Side-chain substitutions in a minibinder against the flavin reductase RutF

The surface this binder covers is a patch of beta strands and adjoining loops, where hydrophobic side chains lie among polar and charged ones. It belongs to RutF, an NADH-FMN oxidoreductase of the flavin reductase (DIM6/NTAB) family from Actinomycetes. The 94-residue minibinder meets it with strands, loops and a helix.

Target sequence: MAHMAAPVSVITAARDGVGSGATVSALMSLSMTPEMLVVALDRTSATLEVIRNSRRFGVNILAVDQLDLAMHFASKVPEKFADLAWHLESGVPRLAGVSGWVRCTVERIQPGGDHVLVSGLVETAHHDPAQSPMTYHGRTFGTHAPR

Starting binder: SRYFELLGPPQRYRSRDKGIRKEGILRVRVRDRAGEEFIIESYVFKRDGQWYAALAVLDAETGEALAGVSIPQPSKRAALRLAESAMEFLLSLR

This is the structural model for those sequences.
Amino acid sequence: MAHMAAPVSVITAARDGVGSGATVSALMSLSMTPEMLVVALDRTSATLEVIRNSRRFGVNILAVDQLDLAMHFASKVPEKFADLAWHLESGVPRLAGVSGWVRCTVERIQPGGDHVLVSGLVETAHHDPAQSPMTYHGRTFGTHAPR
Amino acid sequence: SRYFELLGPPQRYRSRDKGIRKEGILRVRVRDRAGEEFIIESYVFKRDGQWYAALAVLDAETGEALAGVSIPQPSKRAALRLAESAMEFLLSLR
């Protein structure tokens, strides 16, 4: 447990079928009963504003070979969903080829300084055993705050 | 309690860990709806000139980190403020 690497994920949400996404590593499983997780998003995140509206979000745990996707969703480009493979799953964007997929209902959103904390109740979760997850290596905790 | 029960008030600790020097440690023991106990911990630390606010879930028996998150902050004061907010957020979920 002391050597647990932080997963690199893209948080996704949609409004009227229009997707938004942000790369994070500030994601933590909180509880198993009920199954809950917490994510921290930059308070200026466009994806956070979509989540406030939709009250639902996806967690796309990236595979080790998806660095370009991680960098893409960490960037400021305006049309992040153009020219990539994805689909809506129950109204939430799911990226193709990810190592893990979690779809959540927002339980609570609370400001915490320059970040906003979002807790999610897990609706469904999938793990692709053929994919290796992209992780942040280290003996310490780390985070990637998307802009 | 909808999600978890507090098994006592948050308590402060001093760092005894090898590795990262944790500061401002708060821990609270909780129990989920299945009766599983764990500890929620918040703290701050500095690494490579960068302050972080941290939140962790610890095994109730061993104290080992089961999950965690850290968020870079521009100063120690900002990190302490965010760590406090994160603990308050988690306690509000009960």

The structures here are computer models and the effects on binding are predicted from them, with nothing measured. Each mutant is made from and compared with the parent, meaning the best design so far. Target residues are labelled as such, and all others are the binder's.

The predicted outcome of V57R is better engagement of the target. The valine, on the third strand, rests against target M28 and L30. Arginine trades those contacts for hydrogen bonds to target S29, including its backbone, while F4 settles against target L30. The likely benefit is that a long hydrogen-bond donor can satisfy polar groups that valine has no way to use. V57R is carried forward.

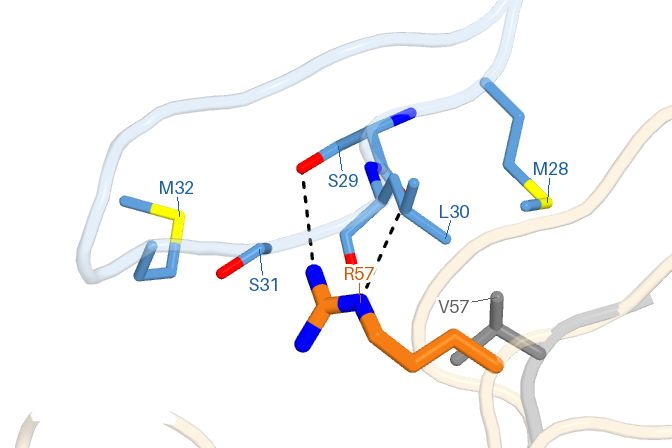
V57R beside target M28, S29, L30, S31 and M32, with the old side chain gray, the new one orange and target residues blue. Throughout, dashed lines are the polar contacts of just the one model drawn; a bond that most other predictions lack is treated as absent in the text.

If F89Y is introduced, the computed verdict is a large impairment of binding. F89 projects from the helix onto target R108, Q110, L117, V118 and S119. With tyrosine, the binder cannot be placed reliably on the target, so there are no new contacts to read. Possibly the added hydroxyl lacks room or a polar partner in this patch. The parent keeps F89.

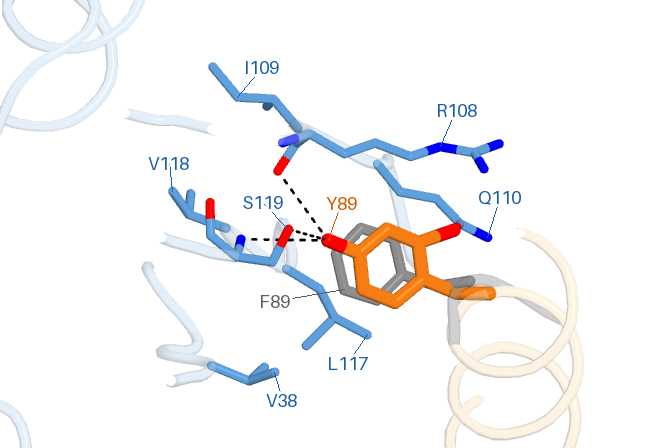
F89Y with target V38, R108, Q110 and L117 to S119.

D32L is expected to make the binder less potent than the parent. The aspartate, on the first strand, lies against target T33, whereas leucine only grazes target S31. Neighbouring R33 also loses its hold on target T33, including a hydrogen bond between the backbones, and F4 leaves target L30. This suggests that aspartate helps position the following loop, and it stays.

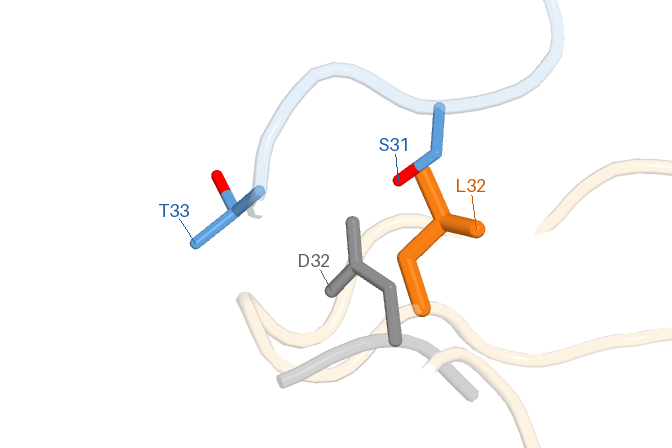
D32L with target S31 and T33.

For V69F, the modelled outcome is a large improvement in engagement. On the fourth strand, valine covers target A26, L27 and M28. Phenylalanine keeps these and extends to target A40, probably filling hydrophobic space that the smaller side chain leaves empty. The gain comes even though I71 loses target A40, F4 loses target L30, and R57 gives up its bond to the side chain of target S29. V69F joins V57R in the parent.

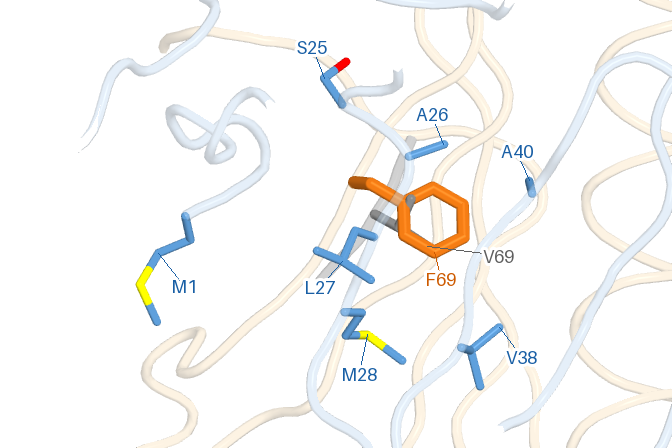
V69F with target A26, L27, M28, V38 and A40.

With D48N in place, the prediction is essentially no change in binding. Neither aspartate nor asparagine makes lasting contact with the target from this loop, which may be why removing the charge matters little. R2 moves away from the similarly charged target R108, without evident benefit. The substitution is not kept.

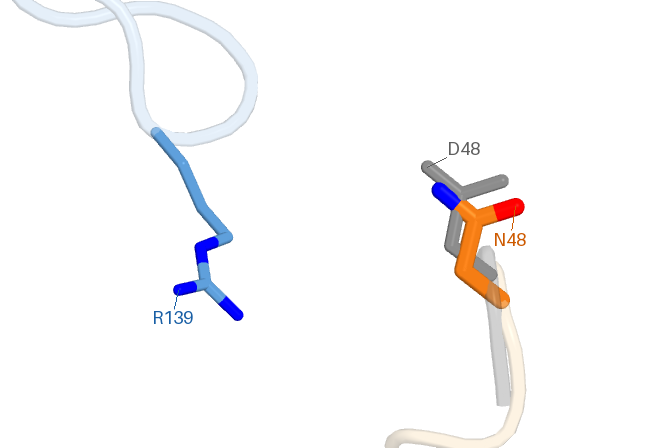
D48N with target R139.

I20H is predicted to leave the binder about as potent as the parent. This loop isoleucine leans on target A2 and H3, and histidine does the same, so the contact does not seem to require an aliphatic side chain. A67 slips off target M28 at no apparent cost. The parent retains I20.

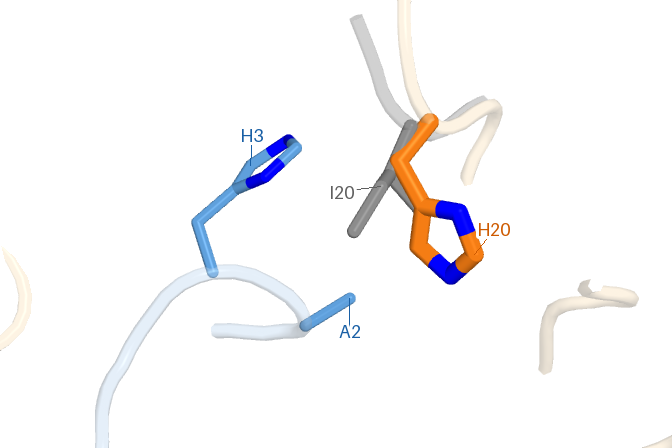
I20H with target A2 and H3.

The computed result of Q73N is a large loss of engagement. Glutamine reaches from a loop to hydrogen-bond with target D114. Asparagine has the same amide but is one methylene shorter, and it finds no stable partner, so reach is the likely problem. Nearby, I71 regains target A40, and S85 exchanges its contact with target G112 for a backbone hydrogen bond to target Q110. These shifts evidently do not compensate, and Q73 stays.

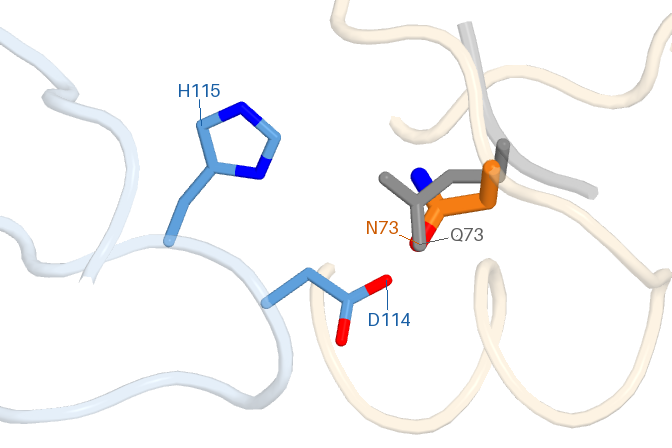
Q73N with target D114 and H115.

If F38V is made, modelled binding stays about the same. The phenylalanine, on the second strand, only brushes target L30, and valine has no consistent contact, so there seems little to lose. Elsewhere F4 meets target L30 and S31, and S92 meets target R108 as R2 moves away from it. The mutant is set aside.

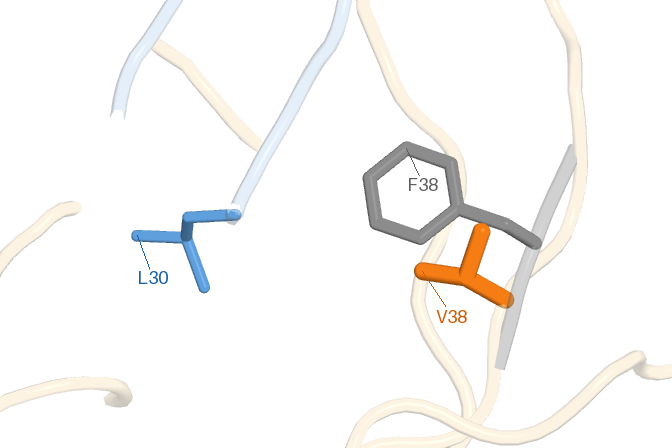
F38V with target L30.

Y52D is expected to give a binder roughly as potent as the parent. Replacing an aromatic ring with a carboxylate is a big chemical change, but this third-strand tyrosine merely skims target R139. Aspartate forms no persistent salt bridge there, and R2 again parts from target R108. An opposite charge in the vicinity is apparently not enough to help, and Y52 remains.

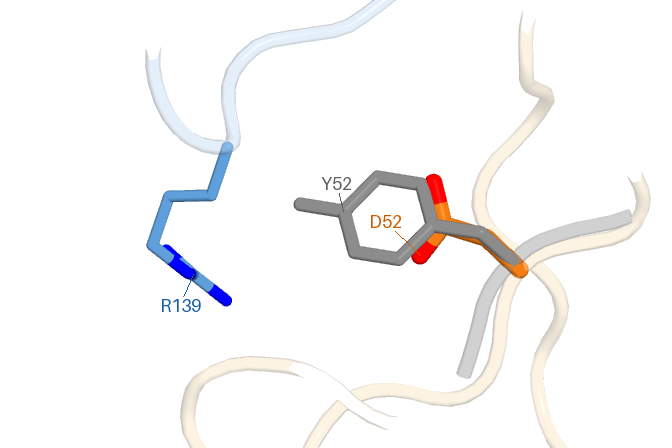
Y52D with target R139.

The predicted effect of R47A on engagement is negligible. Arginine on the second strand hydrogen-bonds to target H3, and alanine loses that contact with nothing in its place. A bond to the target's N-terminal loop may be worth little if the loop is mobile and water competes for it. The parent is unchanged.

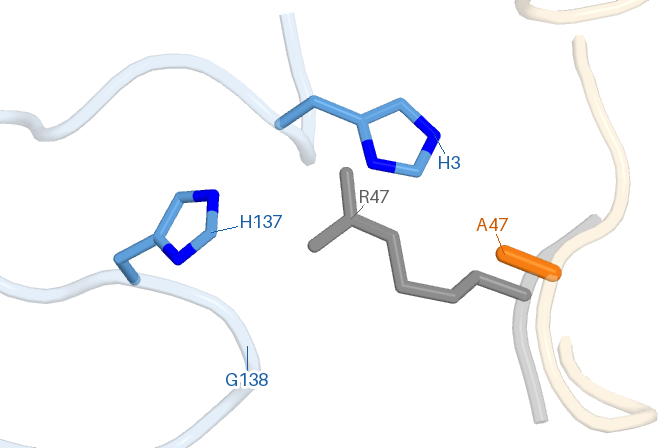
R47A with target H3, H137 and G138.

When L90Y is introduced, the computed verdict is weaker binding. Both side chains reach target L30 from the helix, but with tyrosine F69 loses target A40 and R2 loses its salt bridge to target E107. R57 does recover its bond to the side chain of target S29, and S92 comes against target R108. The bulky ring may nudge the neighbouring hydrophobic contacts out of their best fit. It is not carried forward.

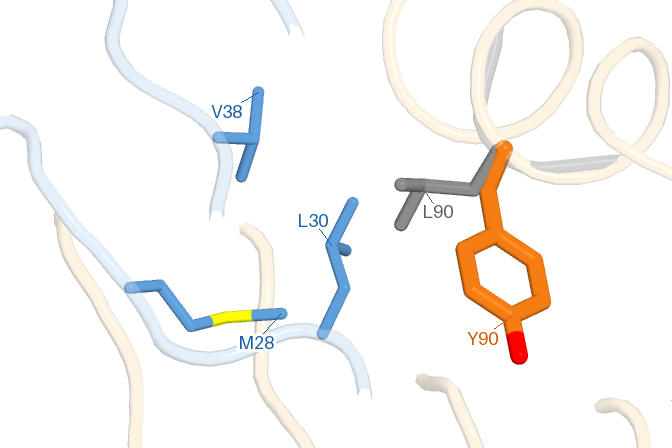
L90Y with target M28, L30 and V38.

Y3S is predicted to lower potency relative to the parent. From the binder's N-terminal loop, tyrosine lies across target P34, M36 and E107 and hydrogen-bonds to that glutamate. Serine touches only target M36, presumably because it offers a hydroxyl without the ring's surface or reach. F4 picks up target L30 and R2 moves clear of target R108, but these do not make up the loss. Y3 is retained.

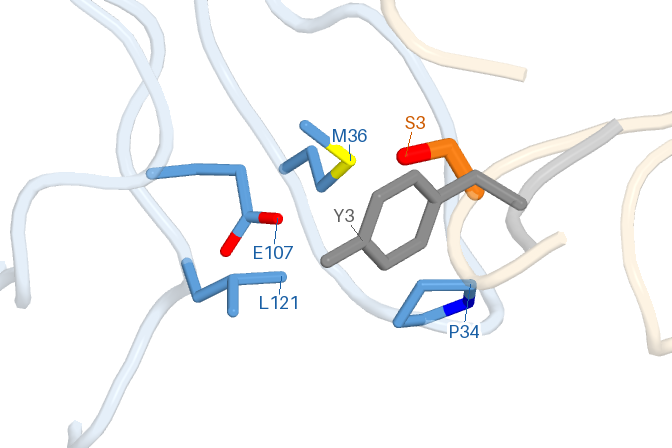
Y3S with target P34, M36, E107 and L121.

For K22I, the modelled outcome is about the same engagement. The loop lysine makes glancing contact with target M1, while isoleucine sits against target H144. I25 also meets that histidine, E41 hydrogen-bonds to it, and Y13 touches target P146. The contacts do not explain why these additions near the target's C-terminus bring no gain. The parent keeps K22.

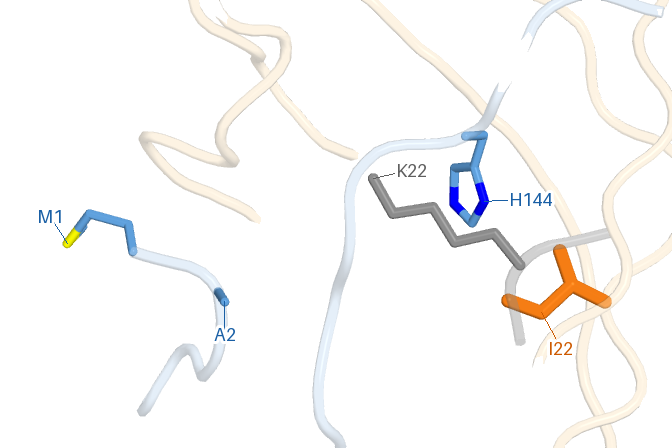
K22I with target M1, A2 and H144.

If L90V is introduced, binding is predicted to improve. Valine preserves the helix's contact with target L30, and S92 closes against target R108. A67 leaves target M28, and R2 loses both its salt bridge to target E107 and its unfavorable proximity to target R108. The S92 gain and the salt bridge loss also occur with L90Y, so neither alone explains the opposite outcomes. A plausible reading is that a compact side chain lets the helix seat better. L90V enters the parent.

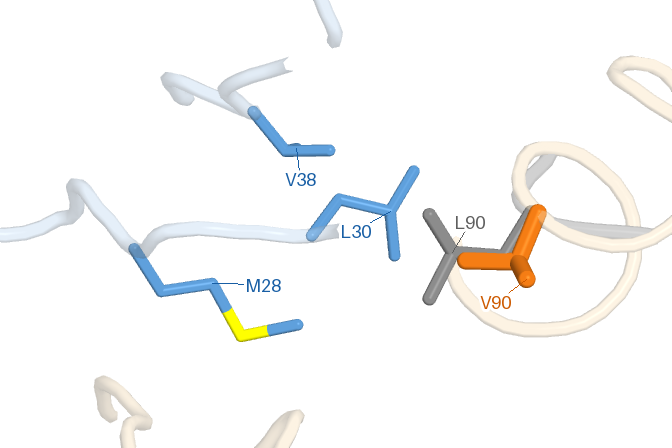
L90V with target M28, L30 and V38.

R33L is expected to match the parent in potency. This loop residue rests on target T33, and their backbones are hydrogen-bonded. Leucine preserves both interactions and also touches target P34. Read alongside D32L, this suggests that the placement of the backbone matters more here than arginine's charge. The substitution is not adopted.

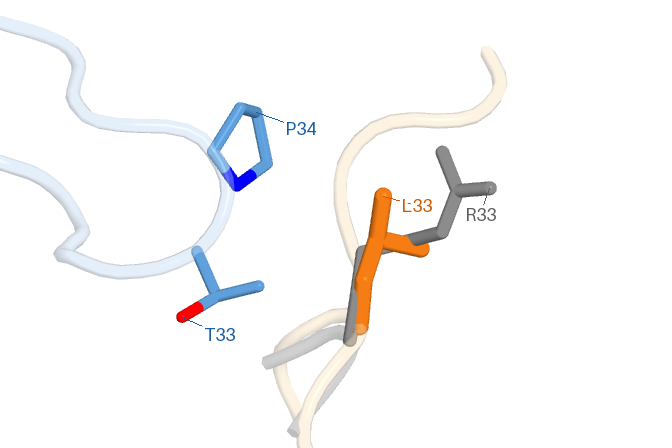
R33L with target T33 and P34.

The computed outcome of F38I is no real change in engagement. In the current parent, F38 lies against target S31, whereas isoleucine has only a faint contact with target L30. F4 takes up target S31 and F45 reaches target A2. As with F38V, the ring on this strand appears dispensable, though the parent keeps it.

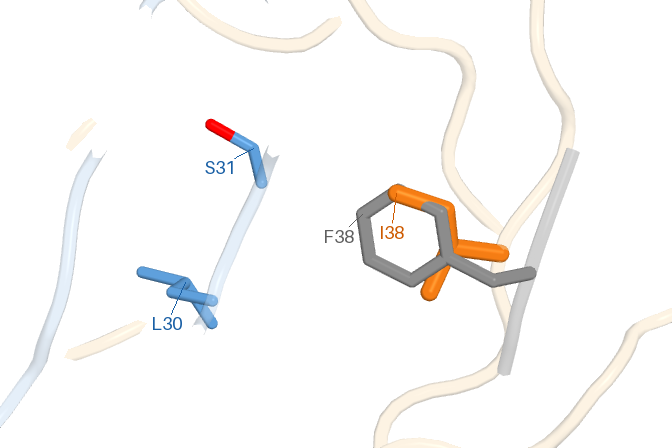
F38I with target L30 and S31.

With I71Y, the predicted verdict is much weaker binding. Isoleucine on the fourth strand fits against target A26 and H115. Tyrosine keeps both and adds a hydrogen bond to the histidine, but F38 loses target S31, I40 loses target L30 and L82 loses target G112. Such scattered losses suggest that the larger ring wedges the surfaces apart. I71 stays.

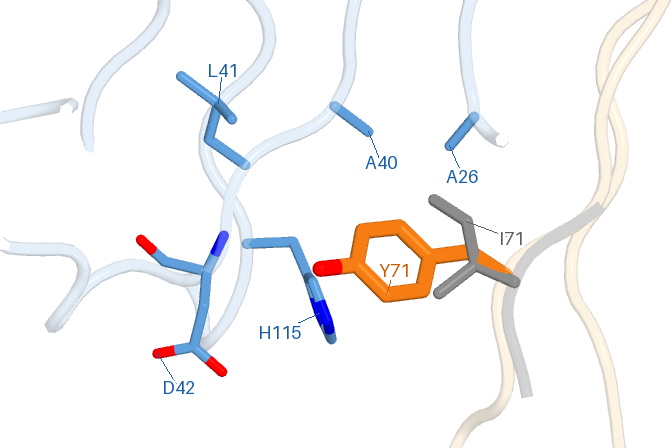
I71Y with target A26, A40, L41, D42 and H115.

Q73Y is modelled as making the binder less potent than the parent. Tyrosine retains the loop's hydrogen bond to target D114, lies against that residue and also bonds to target H115, while S85 gains a backbone hydrogen bond to target Q110. These contacts do not account for the loss, although a rigid ring may be harder to accommodate than flexible glutamine. Q73 is kept.

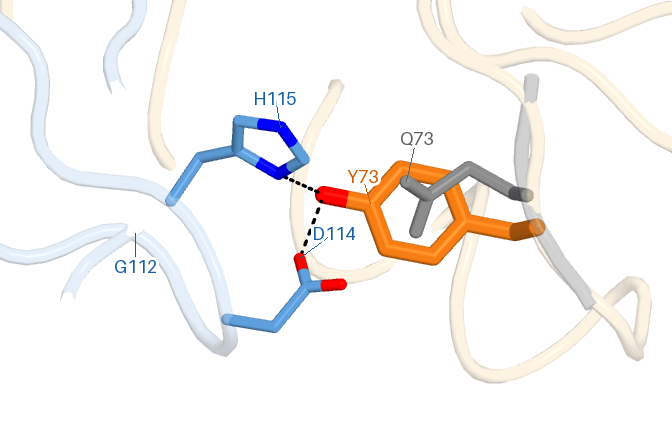
Q73Y with target G112, D114 and H115.

The best design overall is V57R/V69F/L90V, which has a confidently modelled interface and is predicted to bind far better than the starting binder.

Final sequence: SRYFELLGPPQRYRSRDKGIRKEGILRVRVRDRAGEEFIIESYVFKRDGQWYAALARLDAETGEALAGFSIPQPSKRAALRLAESAMEFVLSLR

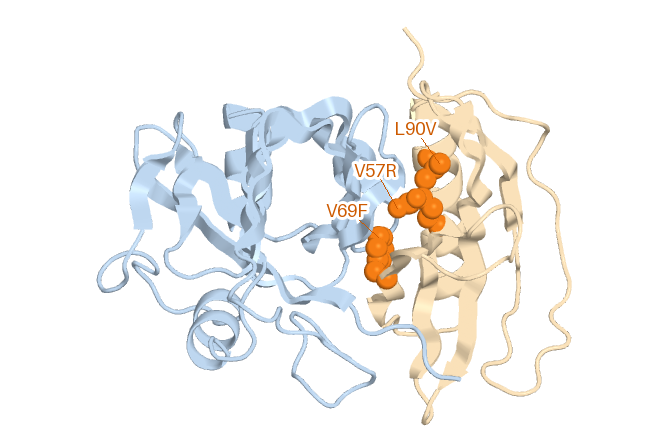
The whole final complex, with the target pale blue, the binder pale orange and the V57R/V69F/L90V side chains as orange spheres.

For this target, the predictions favor a hydrophobic centre with each side chain sized to its place. That means phenylalanine at binder position 69 over target A26, L27, M28, V38 and A40, phenylalanine at 89 against the strands around target L117, isoleucine at 71 by target A26 and H115, and a compact valine at 90 on target L30. Around that centre, they favor polar groups with the reach to meet their partners: arginine at 57 for target S29, glutamine at 73 for target D114, and tyrosine at 3 for target E107 and the adjacent nonpolar surface. Aspartate at 32 appears to support the backbone pairing with target T33.

The substitutions tried at binder positions 20, 22, 33, 38, 47, 48 and 52 make little predicted difference. The models argue against tyrosine at 71, 73, 89 or 90, against shortening Q73 or Y3, and against leucine at 32. They favor preserving the fit of the whole interface over adding a hydrogen bond with a bulky ring.